# An antibody Fv against a plant U-box protein

The starting design was an antibody Fv, comprising VH and VL domains, set against a U-box domain-containing protein from Pentapetalae. All structures and effects on binding were computed rather than measured.

Target sequence: MSELIFCLLAQLCSCADGRAQFLAHSGGMAVVSKRILRVSAVVDDRAVHIFGLIAKFSATKEVLHEMLKVGAVSKLCMVLQADCAKYLKDKVREMLRMHASAWNNSPCIQVYLLTRYPMLQF

Starting design: VH: EVQLLESGGDLIQPGGSLRLSCAASGVAVDDDDMSWVRQAPGKGLEWVSIISSGGSTYYADSVKGRFTISRDNSKNTLYLQMHSLRAEDTAVYYCARERGLQSLDVWGKGTTVTVSS VL: DIVMTQSPSFLSASVGDRVTITCRASQGISLYFAWYQQKPGKAPKLLIQAVSRLQSGVPSRFSGSGSGTEFTLTISSLQPEDFATYYCQQALGFLYTFGQGTKVEIK

Predicted structure:
């Protein structure tokens, strides 16, 4: 059931009108974010795809801030550390890099970098 | 050991086209982000283009619309397709592999492109 | 684009001298900063990544420091093999930029 719902949500976000409706719905990004690394590899794949479409086509400052607020950016950092397929980590890494200007000072990015490179100084 | 070897540099007339190749060994061309960097005679380094491990492409403004970065995973080769070449594109072209915090840790020896009438 | 400005553009020094090269970014770039060395006719070589992290095989006389928008490469005691051109680079996001270079020449 969750896998089918996320497939439908990803299809909705694949067009501009559907993506706008998803973003207008309060809690939509929070629900998608919460399920990352909690349900299945299929849900992880679809959730990352949804955020990828948002990051590529609907990345206003307000939307990028909301992704931080709902914990989506933190979950994406966790995907990089989890036992996930390379293609999925590639999508996440690209998304985080694409919007590094908006997210680079966030605690979740800094904590991730310190986990990987303990000697770094911010 | 990771090695990169560029080829395809040539003397070409303005308005011409040229494709550069970068053969990789010791690493798959889609393992890491890969870049082209150029250096005009007597000048500094200028980043040209990057292809991400996931396949997305980005370009410096000076080449956008004229150059296309690509790769062929079956040949383990990175490409730079150049069109509408200008005299200011005259340079040594390097391919480079990214590791760590987005630094270019492996470079090829370069291939020379000369654009002259 | 993020502009990287090196100073000085040219530096004349003797073996044994302490050499300092400064690089300024036009905006904050976090830790996405590197130093490269290039000798005539050769490809650039990565010396330091992440501001201060020496690459394997780079002598300990090289050090990097800085944060935010201002970064420094220091060579504590210049050796004959250190006469080269040095480039700084930012890698915030996908659009890299290099500084104009600093040529270190023998005095």
């Amino acid at each position: 059931m969750s896998e089918l719902i996320f497939c439908l949500l990803a299809q909705l976000c694949s067009c501009a009108d559907g993506r706008a409706q998803f973003l207008a719905h309060s809690g939509g990004m929070a629900v998608v974010s919460k399920r990352i690394l909690r349900v299945s590899a299929v849900v992880d794949d679809r959730a990352v795809h949804i955020f990828g479409l948002i990051a590529k086509f609907s990345a206003t400052k307000e939307v990028l801030h909301e992704m931080l607020k709902v914990g989506a950016v933190s979950k994406l950092c966790m995907v990089l550390q989890a036992d996930c397929a390379k293609y999925l980590k590639d999508k996440v890494r690209e998304m985080l890099r694409m919007h590094a200007s908006a997210w680079n000072n966030s605690p979740c990015i800094q904590v991730y970098l310190l986990t990987r490179y303990p000697m770094l100084q911010f | 050991e990771v090695q990169l070897l560029e080829s395809g540099g040539d003397l070409i007339q303005p308005g011409g086209s040229l494709r550069l190749s970068c053969a990789a060994s010791g690493v798959a061309v889609d393992d890491d982000d890969m870049s082209w960097v150029r250096q005009a005679p007597g000048k500094g380094l200028e980043w040209v283009s990057i292809i991400s491990s996931g396949g997305s492409t980005y370009y410096a403004d000076s080449v956008k619309g004229r150059f296309t970065i690509s790769r062929d995973n079956s040949k383990n080769t990175l490409y730079l397709q150049m069109h509408s070449l200008r005299a200011e594109d005259t340079a040594v072209y390097y391919c480079a592999r990214e590791r760590g915090l987005q630094s270019l840790d492996v470079w090829g020896k370069g291939t020379t492109v000369t654009v002259s009438s | 684009d993020i502009v990287m400005t090196q100073s000085p553009s040219f530096l004349s020094a003797s073996v044994g001298d302490r050499v300092t090269i400064t690089c300024r970014a036009s905006q904050g770039i976090s830790l996405y900063f590197a130093w490269y060395q290039q000798k005539p006719g050769k490809a650039p070589k990565l010396l330091i990544q992440a501001v201060s992290r020496l690459q394997s095989g780079v002598p300990s006389r090289f050090s990097g420091s800085g944060s935010g928008t201002e970064f420094t490469l220091t060579i504590s005691s210049l050796q004959p093999e250190d006469f080269a051109t040095y480039y700084c680079q930012q890698a915030l996001g996908f659009l890299y930029t290099f500084g104009q270079g600093t040529k270190v020449e023998i005095k």

With each chain numbered sequentially, the Fv lay along the target's helical stretch from Lys86 to Ala100. Target Arg97 formed salt bridges with VH Asp33 and Glu98 and hydrogen bonds with VL Tyr96 and the VL Gly93 backbone. VH Ser52, Ser56 and Tyr58 hydrogen-bonded to target Glu94, VH Ser53 to Asp90, and the VH Asp30 backbone to Lys86. VH Leu101 and VL Leu31, Leu92 and Phe94 supplied hydrophobic packing.

Each round modified the baseline, the best design up to that point.

## 1. VH Ile50, VH Ser53 and VL Gly93

Introducing VH Ile50 to Phe, VH Ser53 to Ala and VL Gly93 to Glu greatly loosened the predicted grip. No reliable pose emerged. Alanine could not keep serine's hydrogen bond to target Asp90, and the larger residues may have crowded Arg97, but the causes could not be separated.

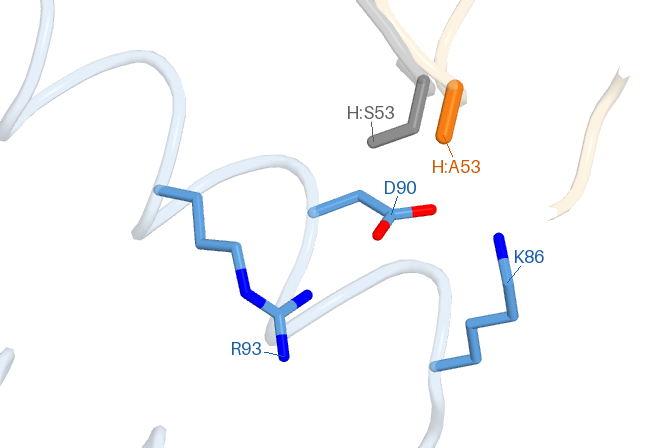
VH Ser53 to Ala near target Lys86, Asp90 and Arg93, with the old side chain gray, the new one orange and target residues blue. These views use one predicted model apiece and draw its polar contacts as dashes; the discussion ignores those that don't recur across predictions.

## 2. VH Ser52

When VH Ser52 was changed to Glu, predicted recognition deteriorated sharply. The complex could no longer be modelled with confidence. This CDR-H2 serine had hydrogen-bonded to target Glu94, so the substitution probably set one carboxylate against another.

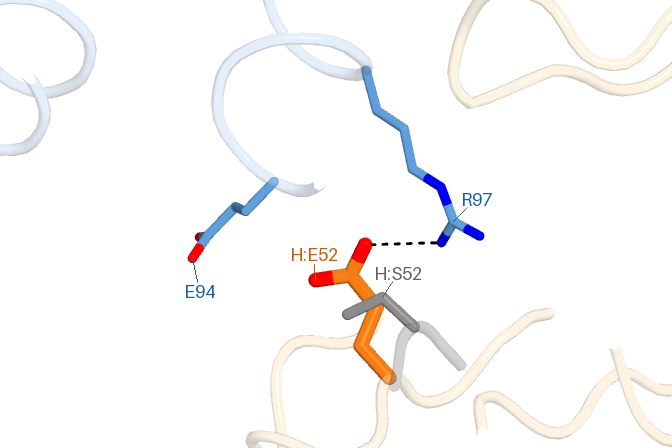
VH Ser52 to Glu, with target Glu94 and Arg97.

## 3. VH Asp33, VH Gln102 and VL Tyr96

The combination of VH Asp33 to Trp, VH Gln102 to Tyr and VL Tyr96 to Glu was predicted to be about as tight as the baseline, which was retained. Trp33 gave up the salt bridge to target Arg97 and packed against it and Glu94, while Tyr102 continued to rest on Arg97. VL Glu96 formed a new salt bridge to that arginine, perhaps compensating from the other chain.

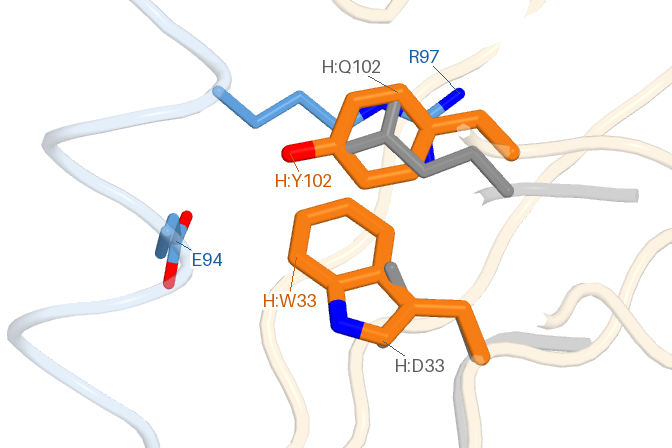
VH Asp33 to Trp and VH Gln102 to Tyr, with target Glu94 and Arg97.

## 4. VH Gly54, VH Gly100 and VL Phe94

Together, VH Gly54 to Ser, VH Gly100 to Leu and VL Phe94 to Trp were a loss for modelled binding. Where the glycines had made only glancing contact, Ser54 hydrogen-bonded to target Glu94 and Leu100 lay against Tyr117 and Leu120. Trp94 kept phenylalanine's packing and added a bond to the target Glu94 backbone. However, VH Asp30, Ser53 and Tyr58 lost their hydrogen bonds, which may have outweighed these gains.

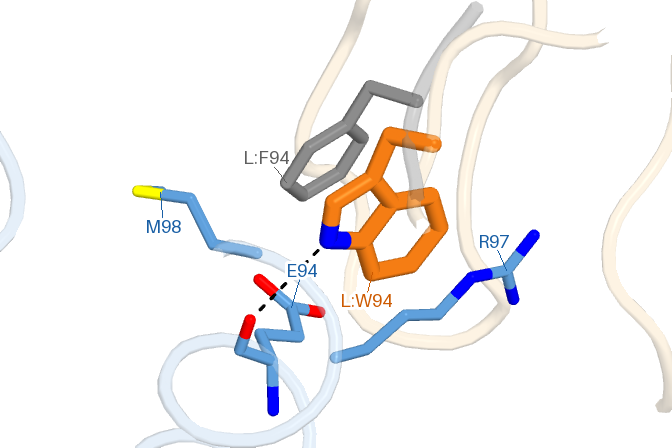
VL Phe94 to Trp, with target Glu94, Arg97 and Met98.

## 5. VH Asp31, VH Tyr58 and VL Tyr32

Grafting VH Asp31 to Thr, VH Tyr58 to Phe and VL Tyr32 to His onto the baseline severely weakened its predicted hold. No dependable pose resulted. Phe58 lacked the hydroxyl that had bonded to target Glu94, while the other positions had only grazed Lys86 and Leu113. No substitution could be singled out.

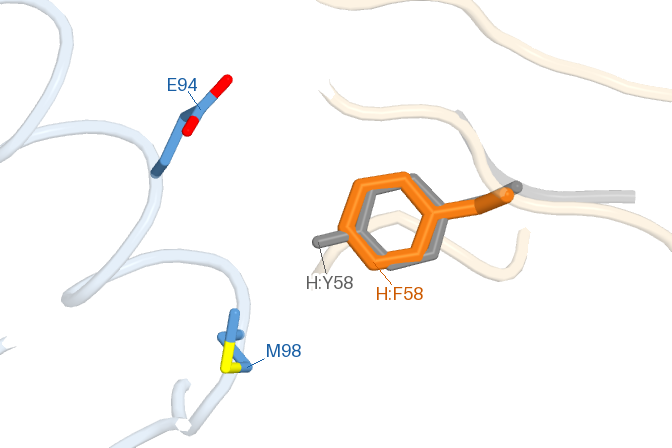
VH Tyr58 to Phe, with target Glu94 and Met98.

## 6. VH Ser53, VH Tyr58 and VL Ser30

With VH Ser53 to Leu, VH Tyr58 to Glu and VL Ser30 to Val, computed recognition fell steeply. The binder's placement became uncertain. The VH substitutions removed hydrogen-bond donors to target Asp90 and Glu94 and brought negative charge near the latter, plausibly a poor match for an acidic patch. VL Ser30 had been peripheral.

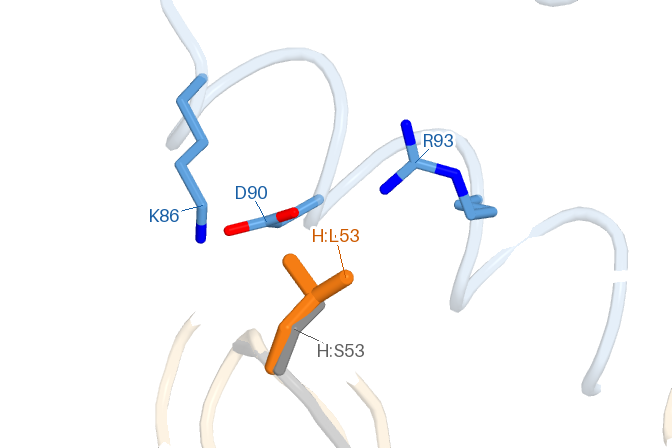
VH Ser53 to Leu, laid onto the earlier design's pose, with target Lys86, Asp90 and Arg93.

## 7. VL Phe94

VL Phe94 to Ser was expected to bind far more loosely than the baseline. It yielded no trustworthy pose. The CDR-L3 ring had covered target Glu94, Arg97 and Met98, a surface that tryptophan also covered but serine was presumably too small to reach.

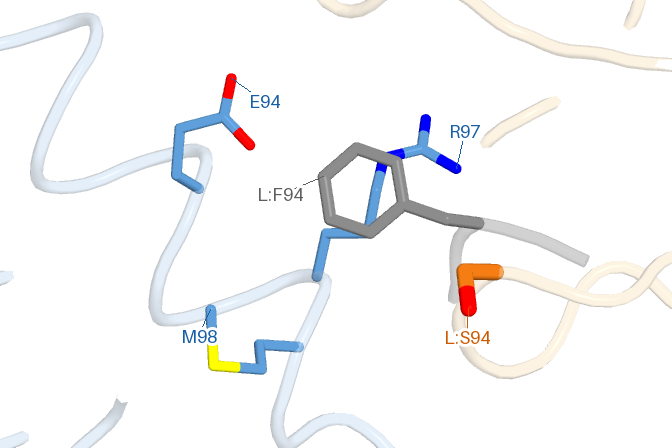
VL Phe94 to Ser, with target Glu94, Arg97 and Met98.

## 8. VH Ser53

VH Ser53 to His counted as a loss for predicted binding. Histidine only brushed target Asp90, where serine had hydrogen-bonded, and the VH Asp30 bond to Lys86 also disappeared. New contacts with target Met98, Asn104 and Leu113 did not compensate. A small hydroxyl seemed to suit this site, consistent with the rounds containing alanine and leucine.

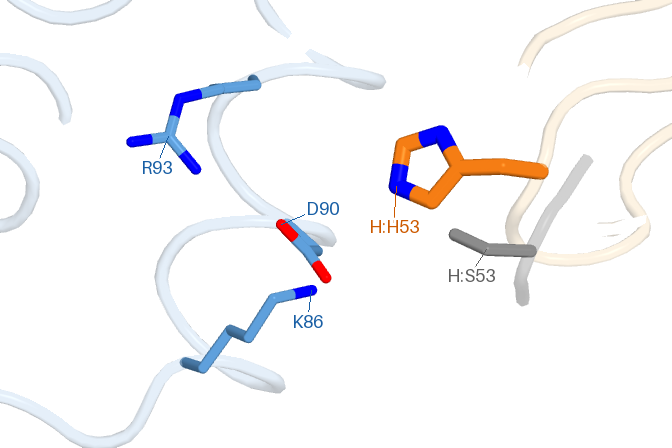
VH Ser53 to His, with target Lys86, Asp90 and Arg93.

## 9. VH Asp31

Making VH Asp31 to Glu left the predicted grip essentially unchanged, and the baseline stood. The longer side chain kept its charge and, like aspartate, scarcely met target Lys86.

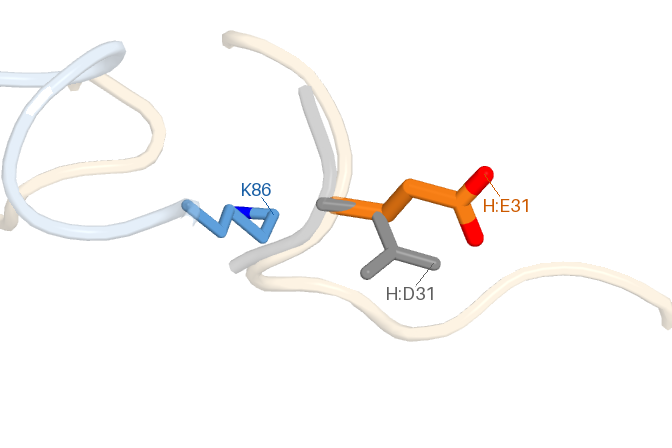
VH Asp31 to Glu, with target Lys86.

## 10. VH Ser52

Once VH Ser52 was changed to Tyr, modelled recognition deteriorated greatly. No convincing pose was found. Tyrosine retained a hydroxyl but probably carried it too far out to bond with target Glu94. Taken with glutamate, this suggested little room for a large side chain.

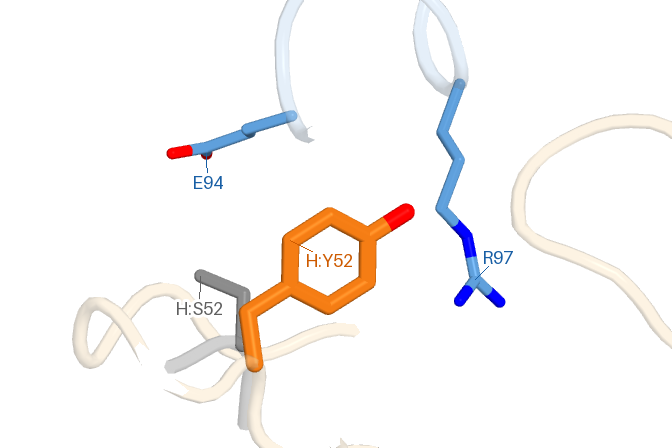
VH Ser52 to Tyr, with target Glu94 and Arg97.

## 11. VH Glu98

VH Glu98 to Arg was predicted to be much looser than the baseline. The complex could not be placed reliably. Reversing this CDR-H3 charge removed a salt bridge to target Arg97 and likely replaced attraction with repulsion.

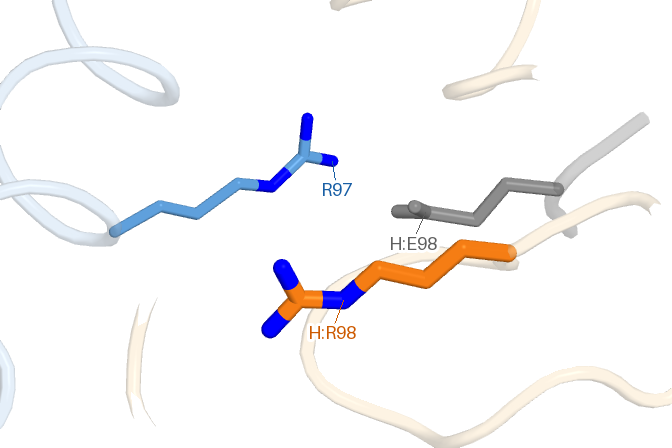
VH Glu98 to Arg, with target Arg97.

## 12. VH Asp32

VH Asp32 to Tyr was a gain for computed binding and entered the baseline. Neither residue touched the target steadily. Elsewhere, VL Leu92 gained packing against target Ser101 and VL Leu31 lost Leu120, but these contacts did not explain the result.

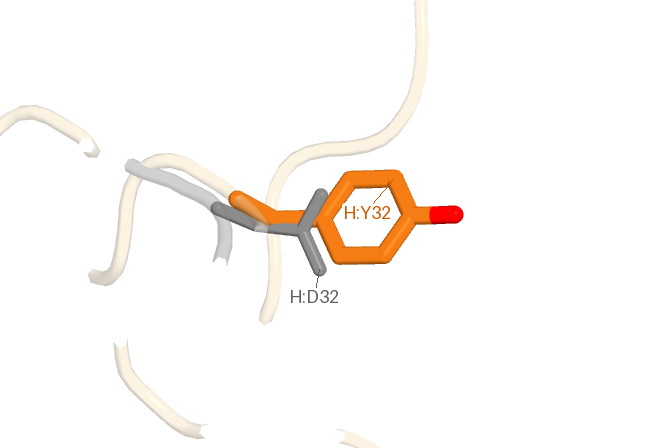
VH Asp32 to Tyr, with no target residue close enough to be drawn.

## 13. VH Tyr32, VH Gln102 and VL Ser30

Applying VH Tyr32 to Asp, VH Gln102 to Val and VL Ser30 to Gly improved the predicted grip, and this variant became the baseline. The pose shifted. In CDR-H3, Val102 packed against target Leu113, a good hydrophobic match, whereas glutamine had lain on Arg97. VH Ser53 gained a hydrogen bond to target Arg93, VH Glu98 gained packing on Arg97, and VH Leu101 exchanged Leu120 for Arg93.

The restored Asp32 made no steady contact, and Gly30 only skimmed target Asn104 and Asn105. Because the substitutions came together, valine could not be credited alone.

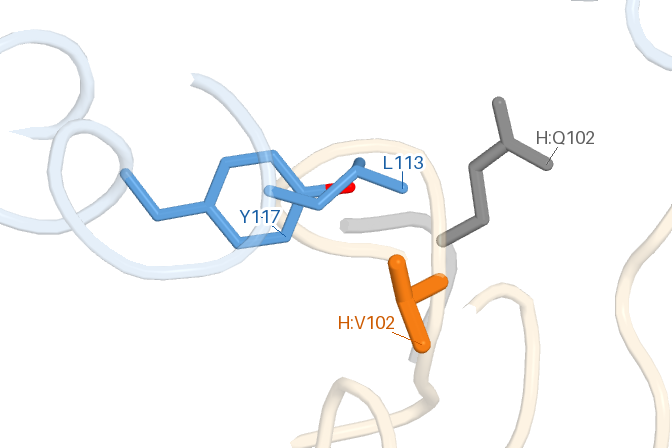
VH Gln102 to Val, with the earlier binder laid onto the variant's pose beside target Leu113 and Tyr117.

## 14. VL Tyr32

After VL Tyr32 was changed to Phe, predicted recognition worsened sharply. In the shifted pose, this CDR-L1 tyrosine had packed against target Ala100, Asn104, Ile109 and Leu113. Phenylalanine lost Leu113, as did VL Ala50, while VH Glu98 and Leu101 lost packing on Arg97 and Leu96, respectively. The hydroxyl may have helped seat the ring, although no hydrogen bond accounted for so large an effect.

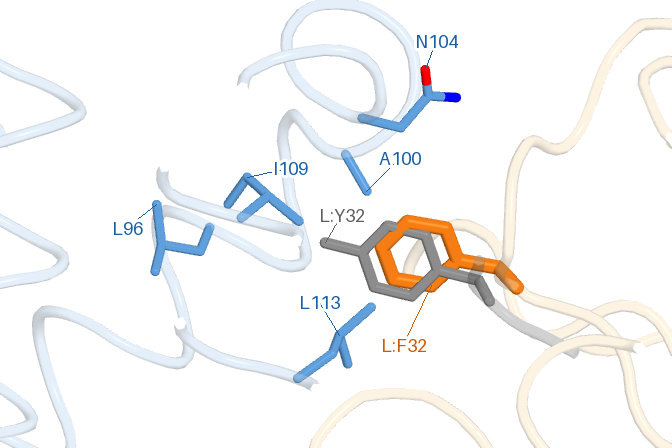
VL Tyr32 to Phe, with target Leu96, Ala100, Asn104, Ile109 and Leu113.

## 15. VH Gly54

VH Gly54 to Leu was expected to bind more tightly than the baseline and was carried forward. Glycine had hardly touched target Asp90, whereas leucine lay across Asp90, Lys91 and Glu94. Even charged residues have nonpolar carbons, and covering these probably outweighed the loss of the VH Tyr58 hydrogen bond to Glu94.

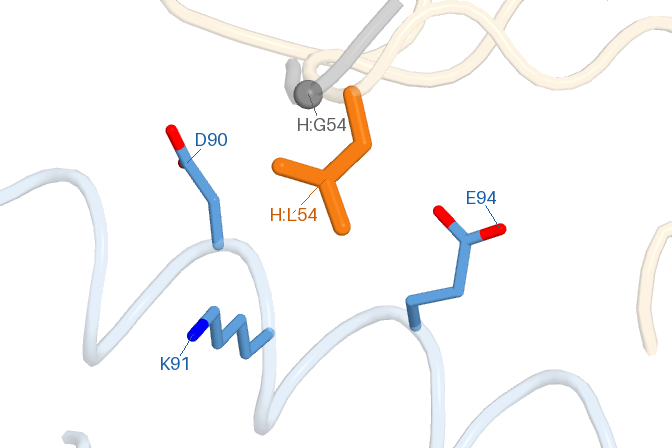
VH Gly54 to Leu, with target Asp90, Lys91 and Glu94.

## 16. VL Tyr32

VL Tyr32 to Trp amounted to a loss for predicted binding. The larger ring kept target Ala100 and Leu113 but gave up Asn104 and Ile109, and VH Glu98 again lost its packing on Arg97. Neither replacement ring reproduced tyrosine's reach, suggesting a requirement for its particular shape.

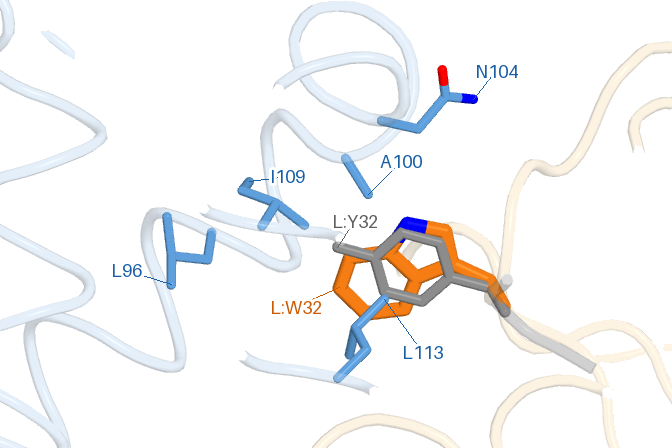
VL Tyr32 to Trp, with target Leu96, Ala100, Asn104, Ile109 and Leu113.

## The resulting design

The best design came from round 15 and carried VH Gly54 to Leu, VH Gln102 to Val and VL Ser30 to Gly. Its interface was modelled with confidence, and its predicted binding was far better than at the start.

Final design: VH: EVQLLESGGDLIQPGGSLRLSCAASGVAVDDDDMSWVRQAPGKGLEWVSIISSLGSTYYADSVKGRFTISRDNSKNTLYLQMHSLRAEDTAVYYCARERGLVSLDVWGKGTTVTVSS VL: DIVMTQSPSFLSASVGDRVTITCRASQGIGLYFAWYQQKPGKAPKLLIQAVSRLQSGVPSRFSGSGSGTEFTLTISSLQPEDFATYYCQQALGFLYTFGQGTKVEIK

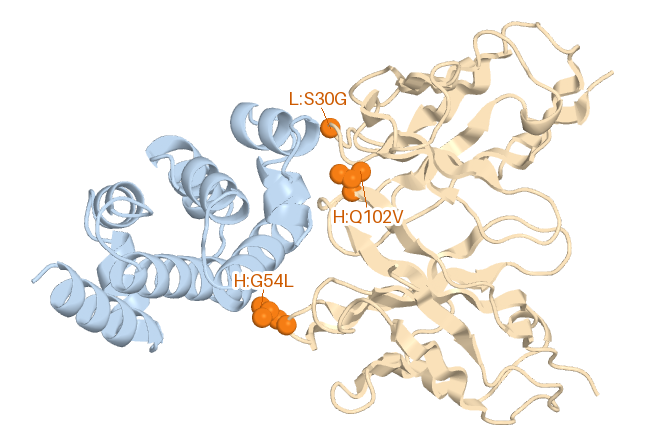
The whole final complex, with the target pale blue, the binder pale orange and side chains differing from the start as orange spheres.

## What the predictions favored

Around target Arg97, the predictions favored acidic partners, VH Glu98 and Asp33, with aromatic cover from VL Phe94 and Tyr96. Beside target Asp90 and Glu94, they favored small hydroxyls at VH 52 and 53, with leucine at VH 54. The patch around target Leu113 suited tyrosine at VL 32 and hydrophobic neighbours such as VH Leu101 and VL Leu31. Valine at VH 102 and glycine at VL 30 were supported only in combination.

The changes to avoid, by these calculations, were a positive charge at VH 98, acid or bulk at VH 52, loss of the VH 53 hydroxyl, a small polar residue at VL 94, and phenylalanine or tryptophan at VL 32.